# Fitting a minibinder to a pentapeptide repeat protein

A phenylalanine sits on a strand of the target, in a site ringed by arginines and tyrosines. The target is a pentapeptide repeat-containing protein from Bradyrhizobium, and the binder is a 65-residue minibinder. All complexes here are computer models, and all binding outcomes are predictions drawn from them.

Target sequence: MRAAKLTGFRGRCAFVRDCDLEHADLSQAYLYRSMITGDPPQSMALGHANLEGSNLVQAYLAAGMTDSNLEATRAAYVRMNQLSVRDANLSGISPFQASFVKVDFSGAKITTFEPPFFADRCRGLQVALEGDQLSEPSNYLAELSSLMRRGREGST

Starting binder: PPVMFVFDDEEGEDGDGDEDDEEEVKEWEKQFNKALKKLDPESQKEYKKIFKEHVEETKKIKKNQ

Predicted structure:
């Protein structure tokens, strides 16, 4: 199902496992309480998929989502486990009370990431958060100080 | 093997995740278990565990501990 046209797809409570949805258009999809999983997670292929404006509230995801677009996604109470969002666009995502375990955020673009949320054994989350905040002049000095401390530790 | 099971009824609404509707959760679990019957027994056990943990953790978060 590569490059499938699924704009506004109604997948409420769907169970999707080990599907090839690379480059799929899932923008504005209703994925409330969906279970989207792979074993290994990369077998659930969502690389370059567009989920802009989708509803992932209470969804469970274990997938490969490198280079995906999750802009403005509603993700309250989402659980992401062993998931790659490397180089993904997470601008405007709403992660209220989300749980991220073993998620790779390396290179992800994040503009807002409002707490509370839970993150454990994630990669690149702090760097992604700091990178986007540099676009706000009022946050520049705070971000610079944080990056200088992180540079001492060899982050990126 | 790939599985895509969609049981979205046309009357189902997008939830904000805020309602404590035990009947809706029971129906969700029932449909999920039906989808699992297409898998080998080992996978069925694994996904049942993942589902139960997901539902339980969400309940805990909503109780604010």
């Amino acid at each position: 199902m590569r490059a499938a046209k699924l704009t506004g797809f109604r997948g409420r409570c769907a169970f999707v496992r080990d599907c090839d949805l690379e480059h799929a258009d899932l923008s504005q999809a209703y994925l409330y309480r969906s279970m989207i999983t792979g074993d290994p997670p990369q077998s659930m292929a969502l690389g370059h998929a567009n989920l802009e404006g989708s509803n992932l509230v209470q969804a469970y995801l274990a997938a490969g989502m490198t280079d995906s677009n999750l802009e403005a996604t509603r993700a309250a109470y989402v659980r992401m486990n062993q998931l790659s969002v490397r180089d993904a666009n997470l601008s405007g995502i709403s992660p209220f009370q989300a749980s991220f375990v073993k998620v790779d955020f390396s290179g992800a673009k994040i503009t807002t990431f409002e707490p509370p949320f839970f993150a454990d054994r994630c990669r690149g989350l702090q760097v992604a958060l700091e990178g986007d905040q540099l676009s706000e002049p009022s946050n520049y000095l705070a971000e610079l100080s944080s990056l200088m401390r992180r540079g001492r530790e060899g982050s990126t | 093997p790939p599985v895509m099971f969609v049981f979205d009824d046309e009357e189902g609404e997008d939830g904000d995740g805020d309602e404590d509707d035990e009947e809706e959760v029971k129906e969700w679990e029932k449909q999920f278990n039906k989808a699992l019957k297409k898998l080998d027994p080992e996978s069925q056990k694994e996904y049942k565990k993942i589902f139960k943990e997901h539902v339980e953790e969400t309940k805990k978060i909503k109780k604010n501990q």

The binder's short strand pairs with the target strand bearing that phenylalanine, Phe15, and three helices follow. Each trial mutates the baseline, the best design so far.

## Trial 1: G15D, I50P, H54S

Binder Gly15 grazes target Tyr32. In the third helix, Ile50 and His54 rest on target Tyr60, and His54 hydrogen-bonds to the target's Gln58 backbone. With these mutations, binding is expected to fall far below the baseline. No reliable complex emerges, plausibly because proline disrupts the helix and serine has little reach.

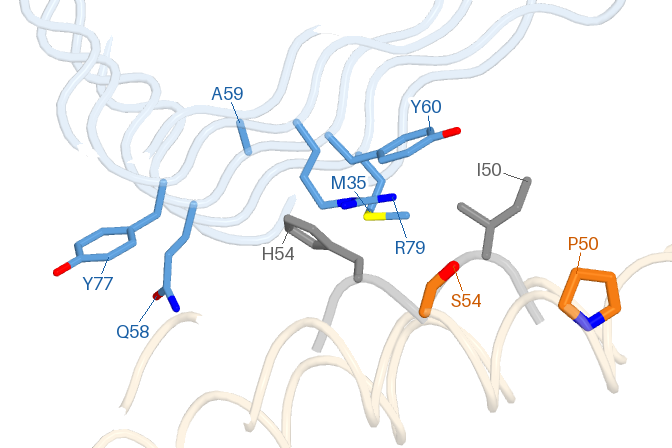
H54S and I50P near target Gln58, Tyr60 and Arg79, with old side chains gray, new ones orange and the target blue. Dashes in these pictures mark polar contacts in a single prediction; the description keeps to bonds found in a majority of the models.

## Trial 2: P1S, T58I

The backbone of binder Pro1 hydrogen-bonds to target Arg17, and Thr58 lies against target Gln58. Taken together, the mutations are predicted to favor binding, and they enter the baseline. Ser1 keeps the bond, while Ile58 meets target Arg33, whose aliphatic stem may suit a nonpolar neighbor.

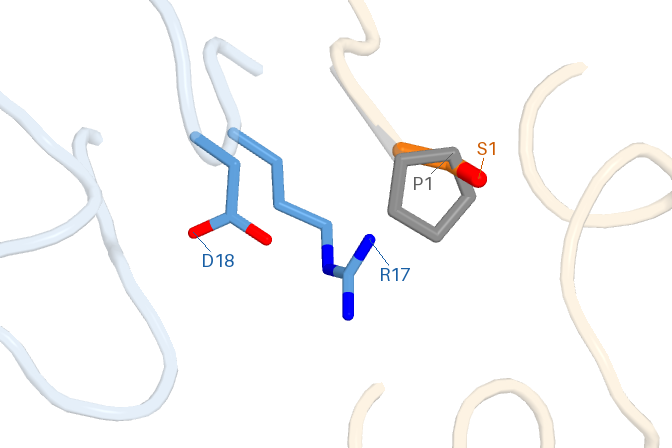
P1S beside target Arg17 and Asp18.

## Trial 3: G17W, W28L, Y47N

Binder Gly17 skims target Tyr32, Trp28 covers target Cys13, and Tyr47 spans target Phe15, Arg17 and Thr37, hydrogen-bonding to the latter two. Predicted binding after these mutations is much worse than the baseline's. The placement becomes uncertain, perhaps because two broad aromatic surfaces are gone.

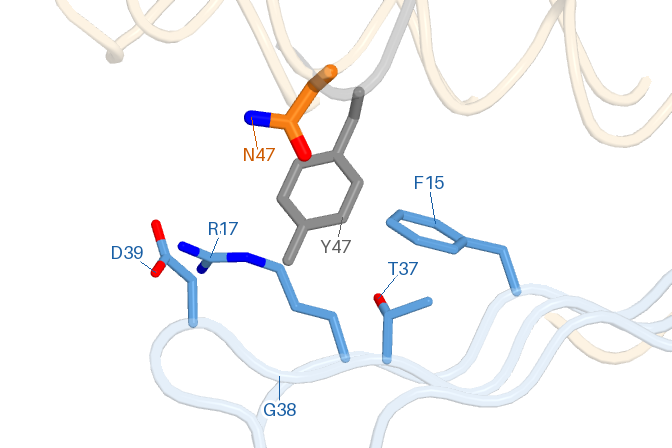
Y47N near target Phe15, Arg17 and Thr37.

## Trial 4: F7Y, F32T, I58V

Binder Phe7 touches target Cys13, Phe32 lies across target Phe15 and Met35, and Ile58 meets target Arg33. Binding of this variant is expected to drop steeply. It finds no convincing position, and threonine may be too small to cover the hydrophobic patch.

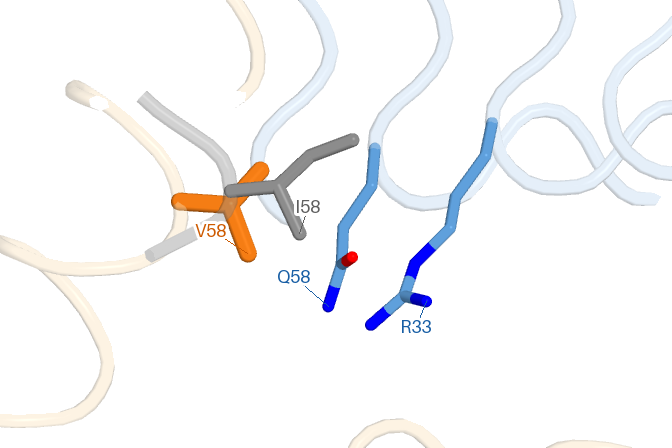
I58V near target Arg33 and Gln58.

## Trial 5: F7M, G15S, F32N

Binder Phe7 and Phe32 hold those same contacts, and Gly15 has no stable partner. As a set, the mutations are predicted to disfavor binding strongly. The binder shifts, with Met7 still on target Cys13 and Ser15 reaching target Tyr30 and Tyr32. Asn32 leaves target Phe15 and Met35, again suggesting that this patch needs a large nonpolar partner.

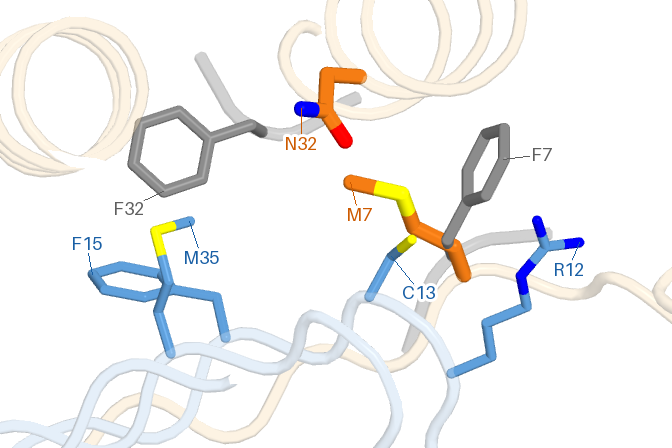
F7M and F32N around target Cys13, Phe15 and Met35.

## Trial 6: D9W, D16N, I58L

Binder Asp9 forms a salt bridge with target Arg12, Asp16 engages target Tyr30 and Tyr32, and Ile58 touches target Arg33. Modeled binding after the changes is worse than the baseline's. Trp9 lies on Arg12, Asn16 disengages, and Leu58 moves to target Gln58 and Tyr77. Removing negative charge near arginines may be the cost.

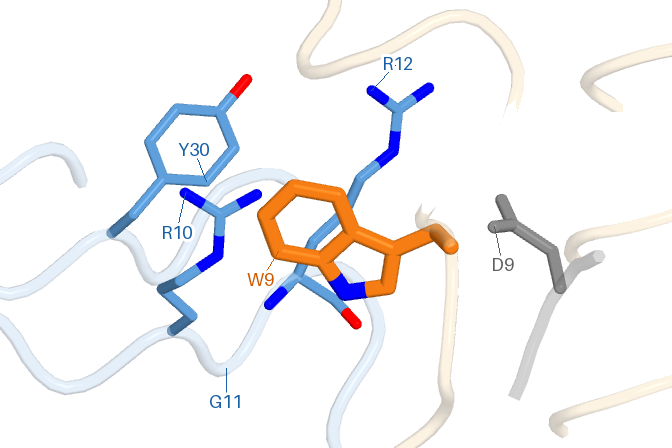
D9W beside target Arg10 and Arg12.

## Trial 7: V3F, G12A, I61K

Binder Val3 pairs with the target's Arg17 backbone and touches its Phe15. Gly12 is unengaged, and Ile61 rests on target Gln58 and Tyr77. With these mutations, binding is expected to increase, and the variant becomes the baseline. Phe3 preserves the pairing and sets a ring against Phe15, Ala12 brushes target Arg12, and Lys61 stays on Tyr77. The larger ring may help, though no mutation is tested alone.

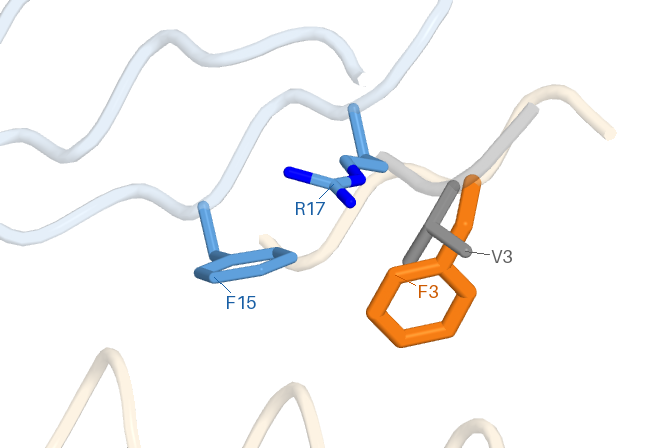
V3F against target Phe15 and Arg17.

## Trial 8: D14S, E24Q, I58H

Binder Asp14 hovers near target Arg12, Glu24 forms a salt bridge with it, and Ile58 contacts target Arg33 and Gln58. The combination is predicted to be highly unfavorable. No dependable complex forms, and either the lost charges or the polar ring at position 58 could be responsible.

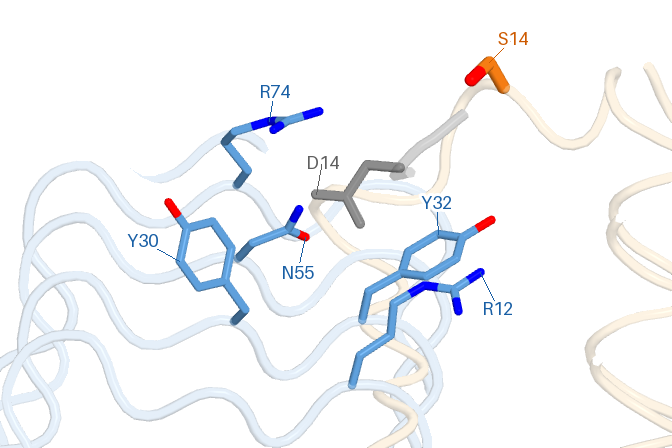
D14S near target Arg12, Tyr30 and Tyr32.

## Trial 9: G17E, E24S, L36I

Binder Gly17 and Leu36 lack steady partners, while Glu24 pairs with target Arg12. Predicted binding after these mutations is better than the baseline's, so they are carried forward. The binder shifts, and Glu17 lies on target Tyr32, hydrogen-bonds to target Asn55 and forms a salt bridge with target Arg74. Ser24 bonds to target Arg33, and Ile36 reaches target Phe15. The new carboxylate site plausibly contributes.

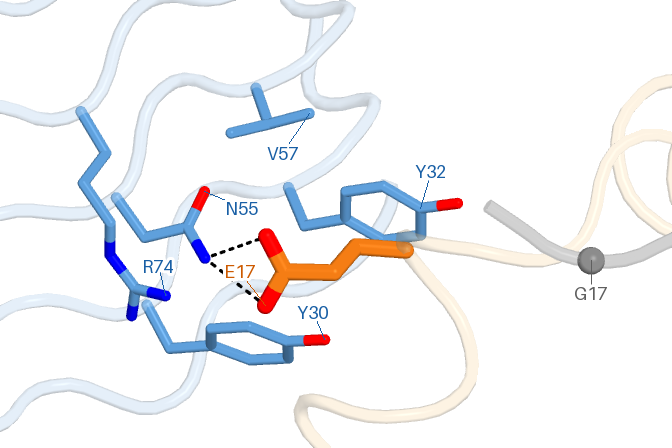
G17E among target Tyr32, Asn55 and Arg74.

## Trial 10: E13H, D16E, E17N

Binder Glu13 grazes target Tyr30, Asp16 pairs with target Arg12, and Glu17 occupies its new site. Binding is expected to stay about level, and the baseline stands. His13 remains peripheral and Asn17 lets go, but Glu16 takes over the contacts with target Tyr32, Asn55 and Arg74. The site apparently accepts a glutamate from either position.

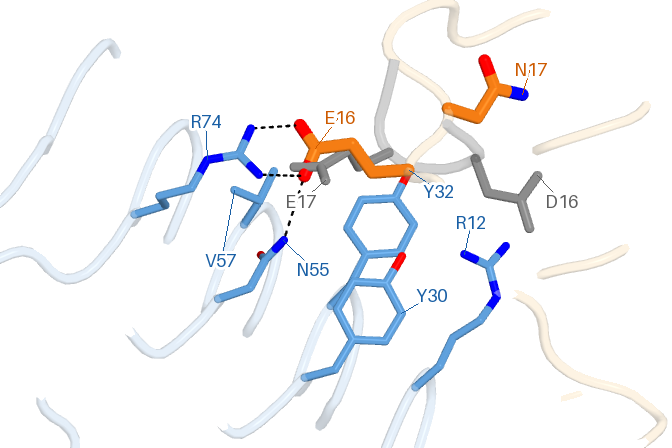
D16E and E17N near target Tyr32, Asn55 and Arg74.

## Trial 11: F3V, D14E, I36L

Binder Phe3 and Ile36 both touch target Phe15, and Asp14 skims target Tyr30. Together, the mutations are predicted to disfavor binding. Val3 and Leu36 keep the same partners and Glu14 stays marginal, so their contacts do not explain the decline.

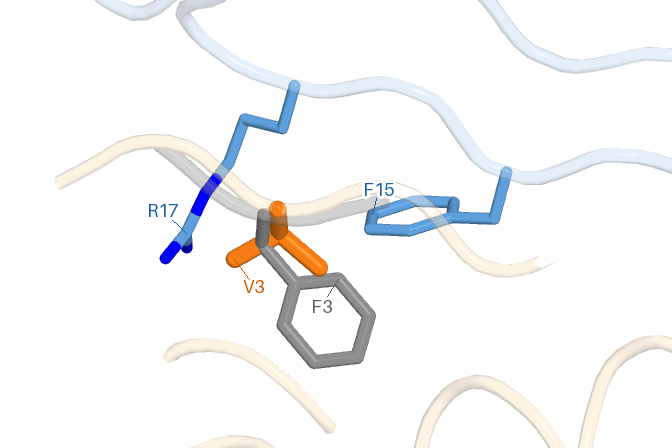
F3V against target Phe15 and Arg17.

## Trial 12: S24N, I58V

Binder Ser24 hydrogen-bonds to target Arg33, and Ile58 now rests on target Gln58 and Tyr77. Computed binding after this pair is weaker than the baseline's. Asn24 loses the bond, Val58 touches Arg33 instead, and Ser1 releases target Arg17 and Asp18. Small changes in shape may reseat the whole binder.

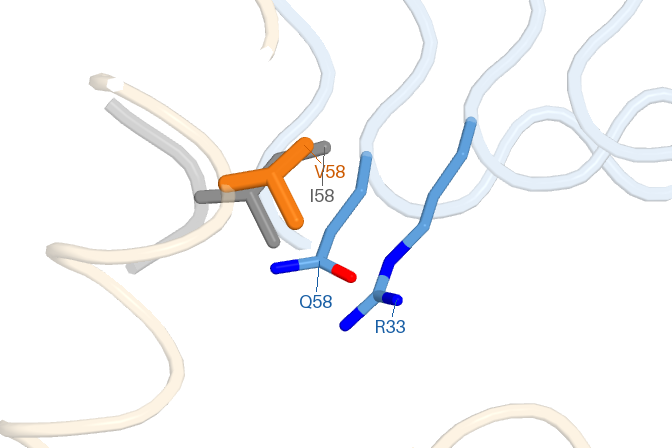
I58V near target Arg33 and Gln58.

## Trial 13: H54F, E57A

Binder His54 hydrogen-bonds to the backbone of target Gln58 and Ala59, while Glu57 engages target Arg79 and Ser99. With both replaced, binding is expected to decrease. Phe54 packs against target Arg33, Met35 and Tyr60, and Ala57 scarcely reaches Arg79. The new packing seems not to repay the lost hydrogen bonds and salt bridge.

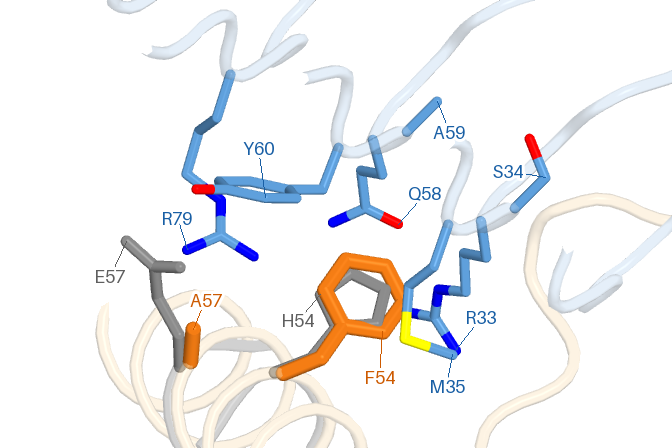
H54F and E57A near target Gln58, Tyr60 and Arg79.

## Trial 14: S1A, D16I, H54M

Binder Ser1 bonds to target Arg17 and Asp18, Asp16 pairs with target Arg12, and His54 holds the target backbone. These mutations are predicted to weaken binding greatly. Ala1 and Ile16 largely disengage, and Met54 lies on target Arg33 and Tyr60. Nonpolar side chains probably cannot stand in for these polar links.

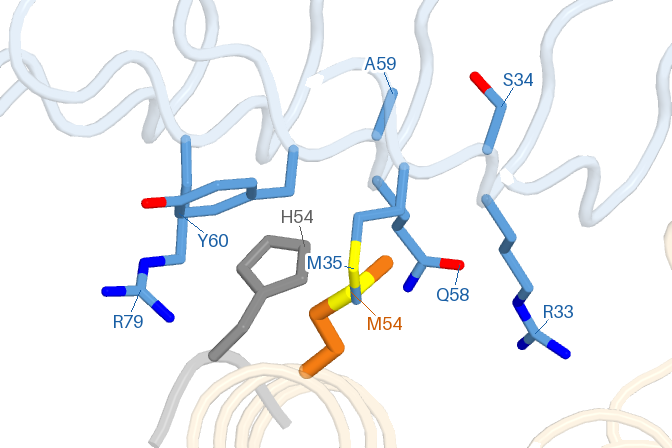
H54M near target Arg33, Gln58 and Tyr60.

## Trial 15: D16S, S24E, K52E

Binder Asp16 and Ser24 engage target Arg12 and Arg33, respectively, and Lys52 has no lasting contact. Predicted binding afterward is far worse than the baseline's. No trustworthy placement results, which suggests that acid added elsewhere does not replace a well-positioned one.

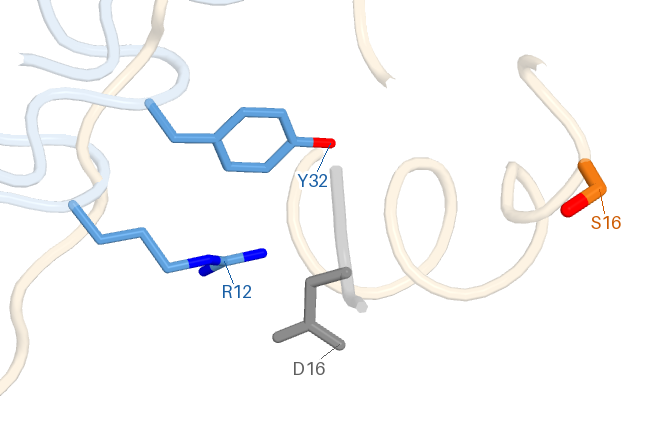
D16S near target Arg12 and Tyr32.

## Trial 16: P2W, D20T, A35I

Binder Pro2 brushes target Cys19, Asp20 forms a salt bridge with target Arg33, and Ala35 grazes target Phe15. In this variant, binding is expected to decline. Trp2 and Ile35 pack against Cys19 and Phe15, but Thr20 gives up the salt bridge and Ser1 loses bonds, which may outweigh the added surface.

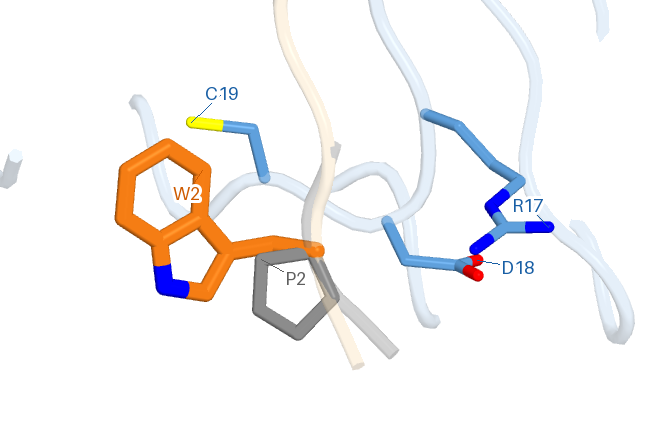
P2W beside target Arg17, Asp18 and Cys19.

## Trial 17: E17S, E19I, W28Q

Binder Glu17 pairs with target Arg74, while Trp28 and the Glu19 backbone hydrogen-bond to target Arg33. Jointly, the mutations are predicted to disfavor binding severely. The complex is left uncertain, possibly because neighboring anchors disappear together.

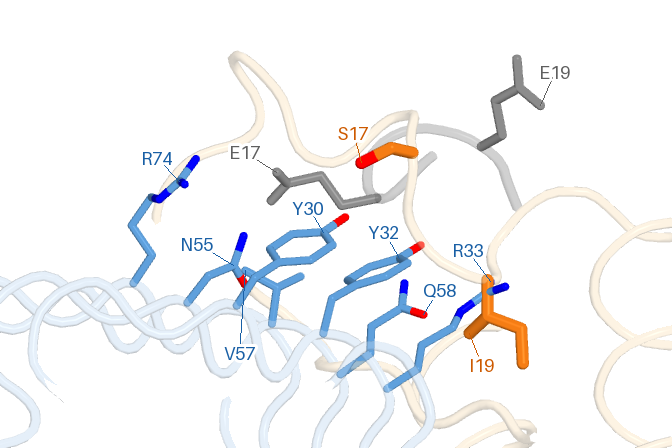
E17S and E19I near target Tyr32, Arg33 and Arg74.

## Trial 18: F7L, E17K, Y47W

Binder Phe7 touches target Cys13, Glu17 pairs with target Arg74, and Tyr47 spans target Phe15, Arg17 and Thr37. Modeled binding after these mutations is worse than the baseline's. Leu7 keeps its contact, and Trp47 trades Arg17 for target Met35 and Tyr60. Lys17 disengages, plausibly repelled by Arg74.

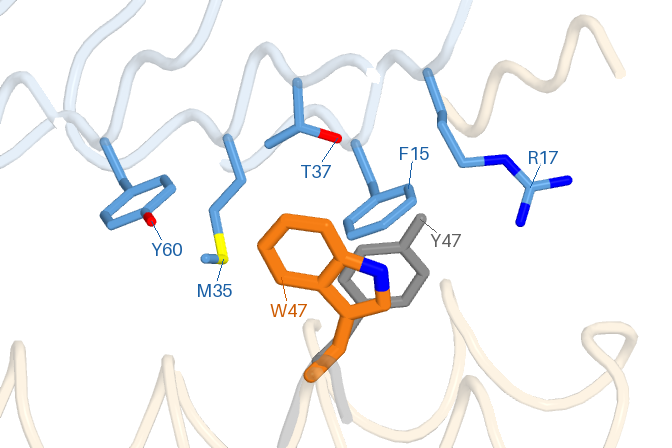
Y47W among target Phe15, Met35, Thr37 and Tyr60.

## What the target wants

The best design comes from trial 9 and is predicted to bind far better than the start. It carries P1S, V3F, G12A, G17E, E24S, L36I, T58I and I61K.

Final binder: SPFMFVFDDEEAEDGDEDEDDEESVKEWEKQFNKAIKKLDPESQKEYKKIFKEHVEEIKKKKKNQ

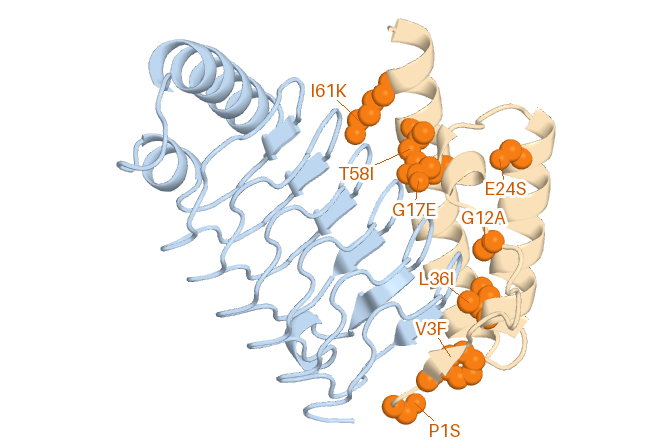
The final complex, with the target pale blue, the binder pale orange and mutated side chains as orange spheres.

Because mutations always come in groups, the role of each is inferred. The predictions favor a paired strand through binder positions 3 and 5, with Phe3, Phe32, Ile36 and Tyr47 enclosing target Phe15. Along the target's basic edge, they favor a binder glutamate at 17, or at 16, facing Arg74, Asp16 facing Arg12, and Asp20, Ser24 and Trp28 around Arg33. In the binder's third helix, they favor His54 bonding to the target backbone, Glu57 opposite target Arg79, and Ile58 and Lys61 on target Tyr77.

They disfavor proline within that helix, small replacements for the aromatics at binder positions 28, 32 and 47, lysine at 17, and exchanging well-placed polar contacts for hydrophobic bulk.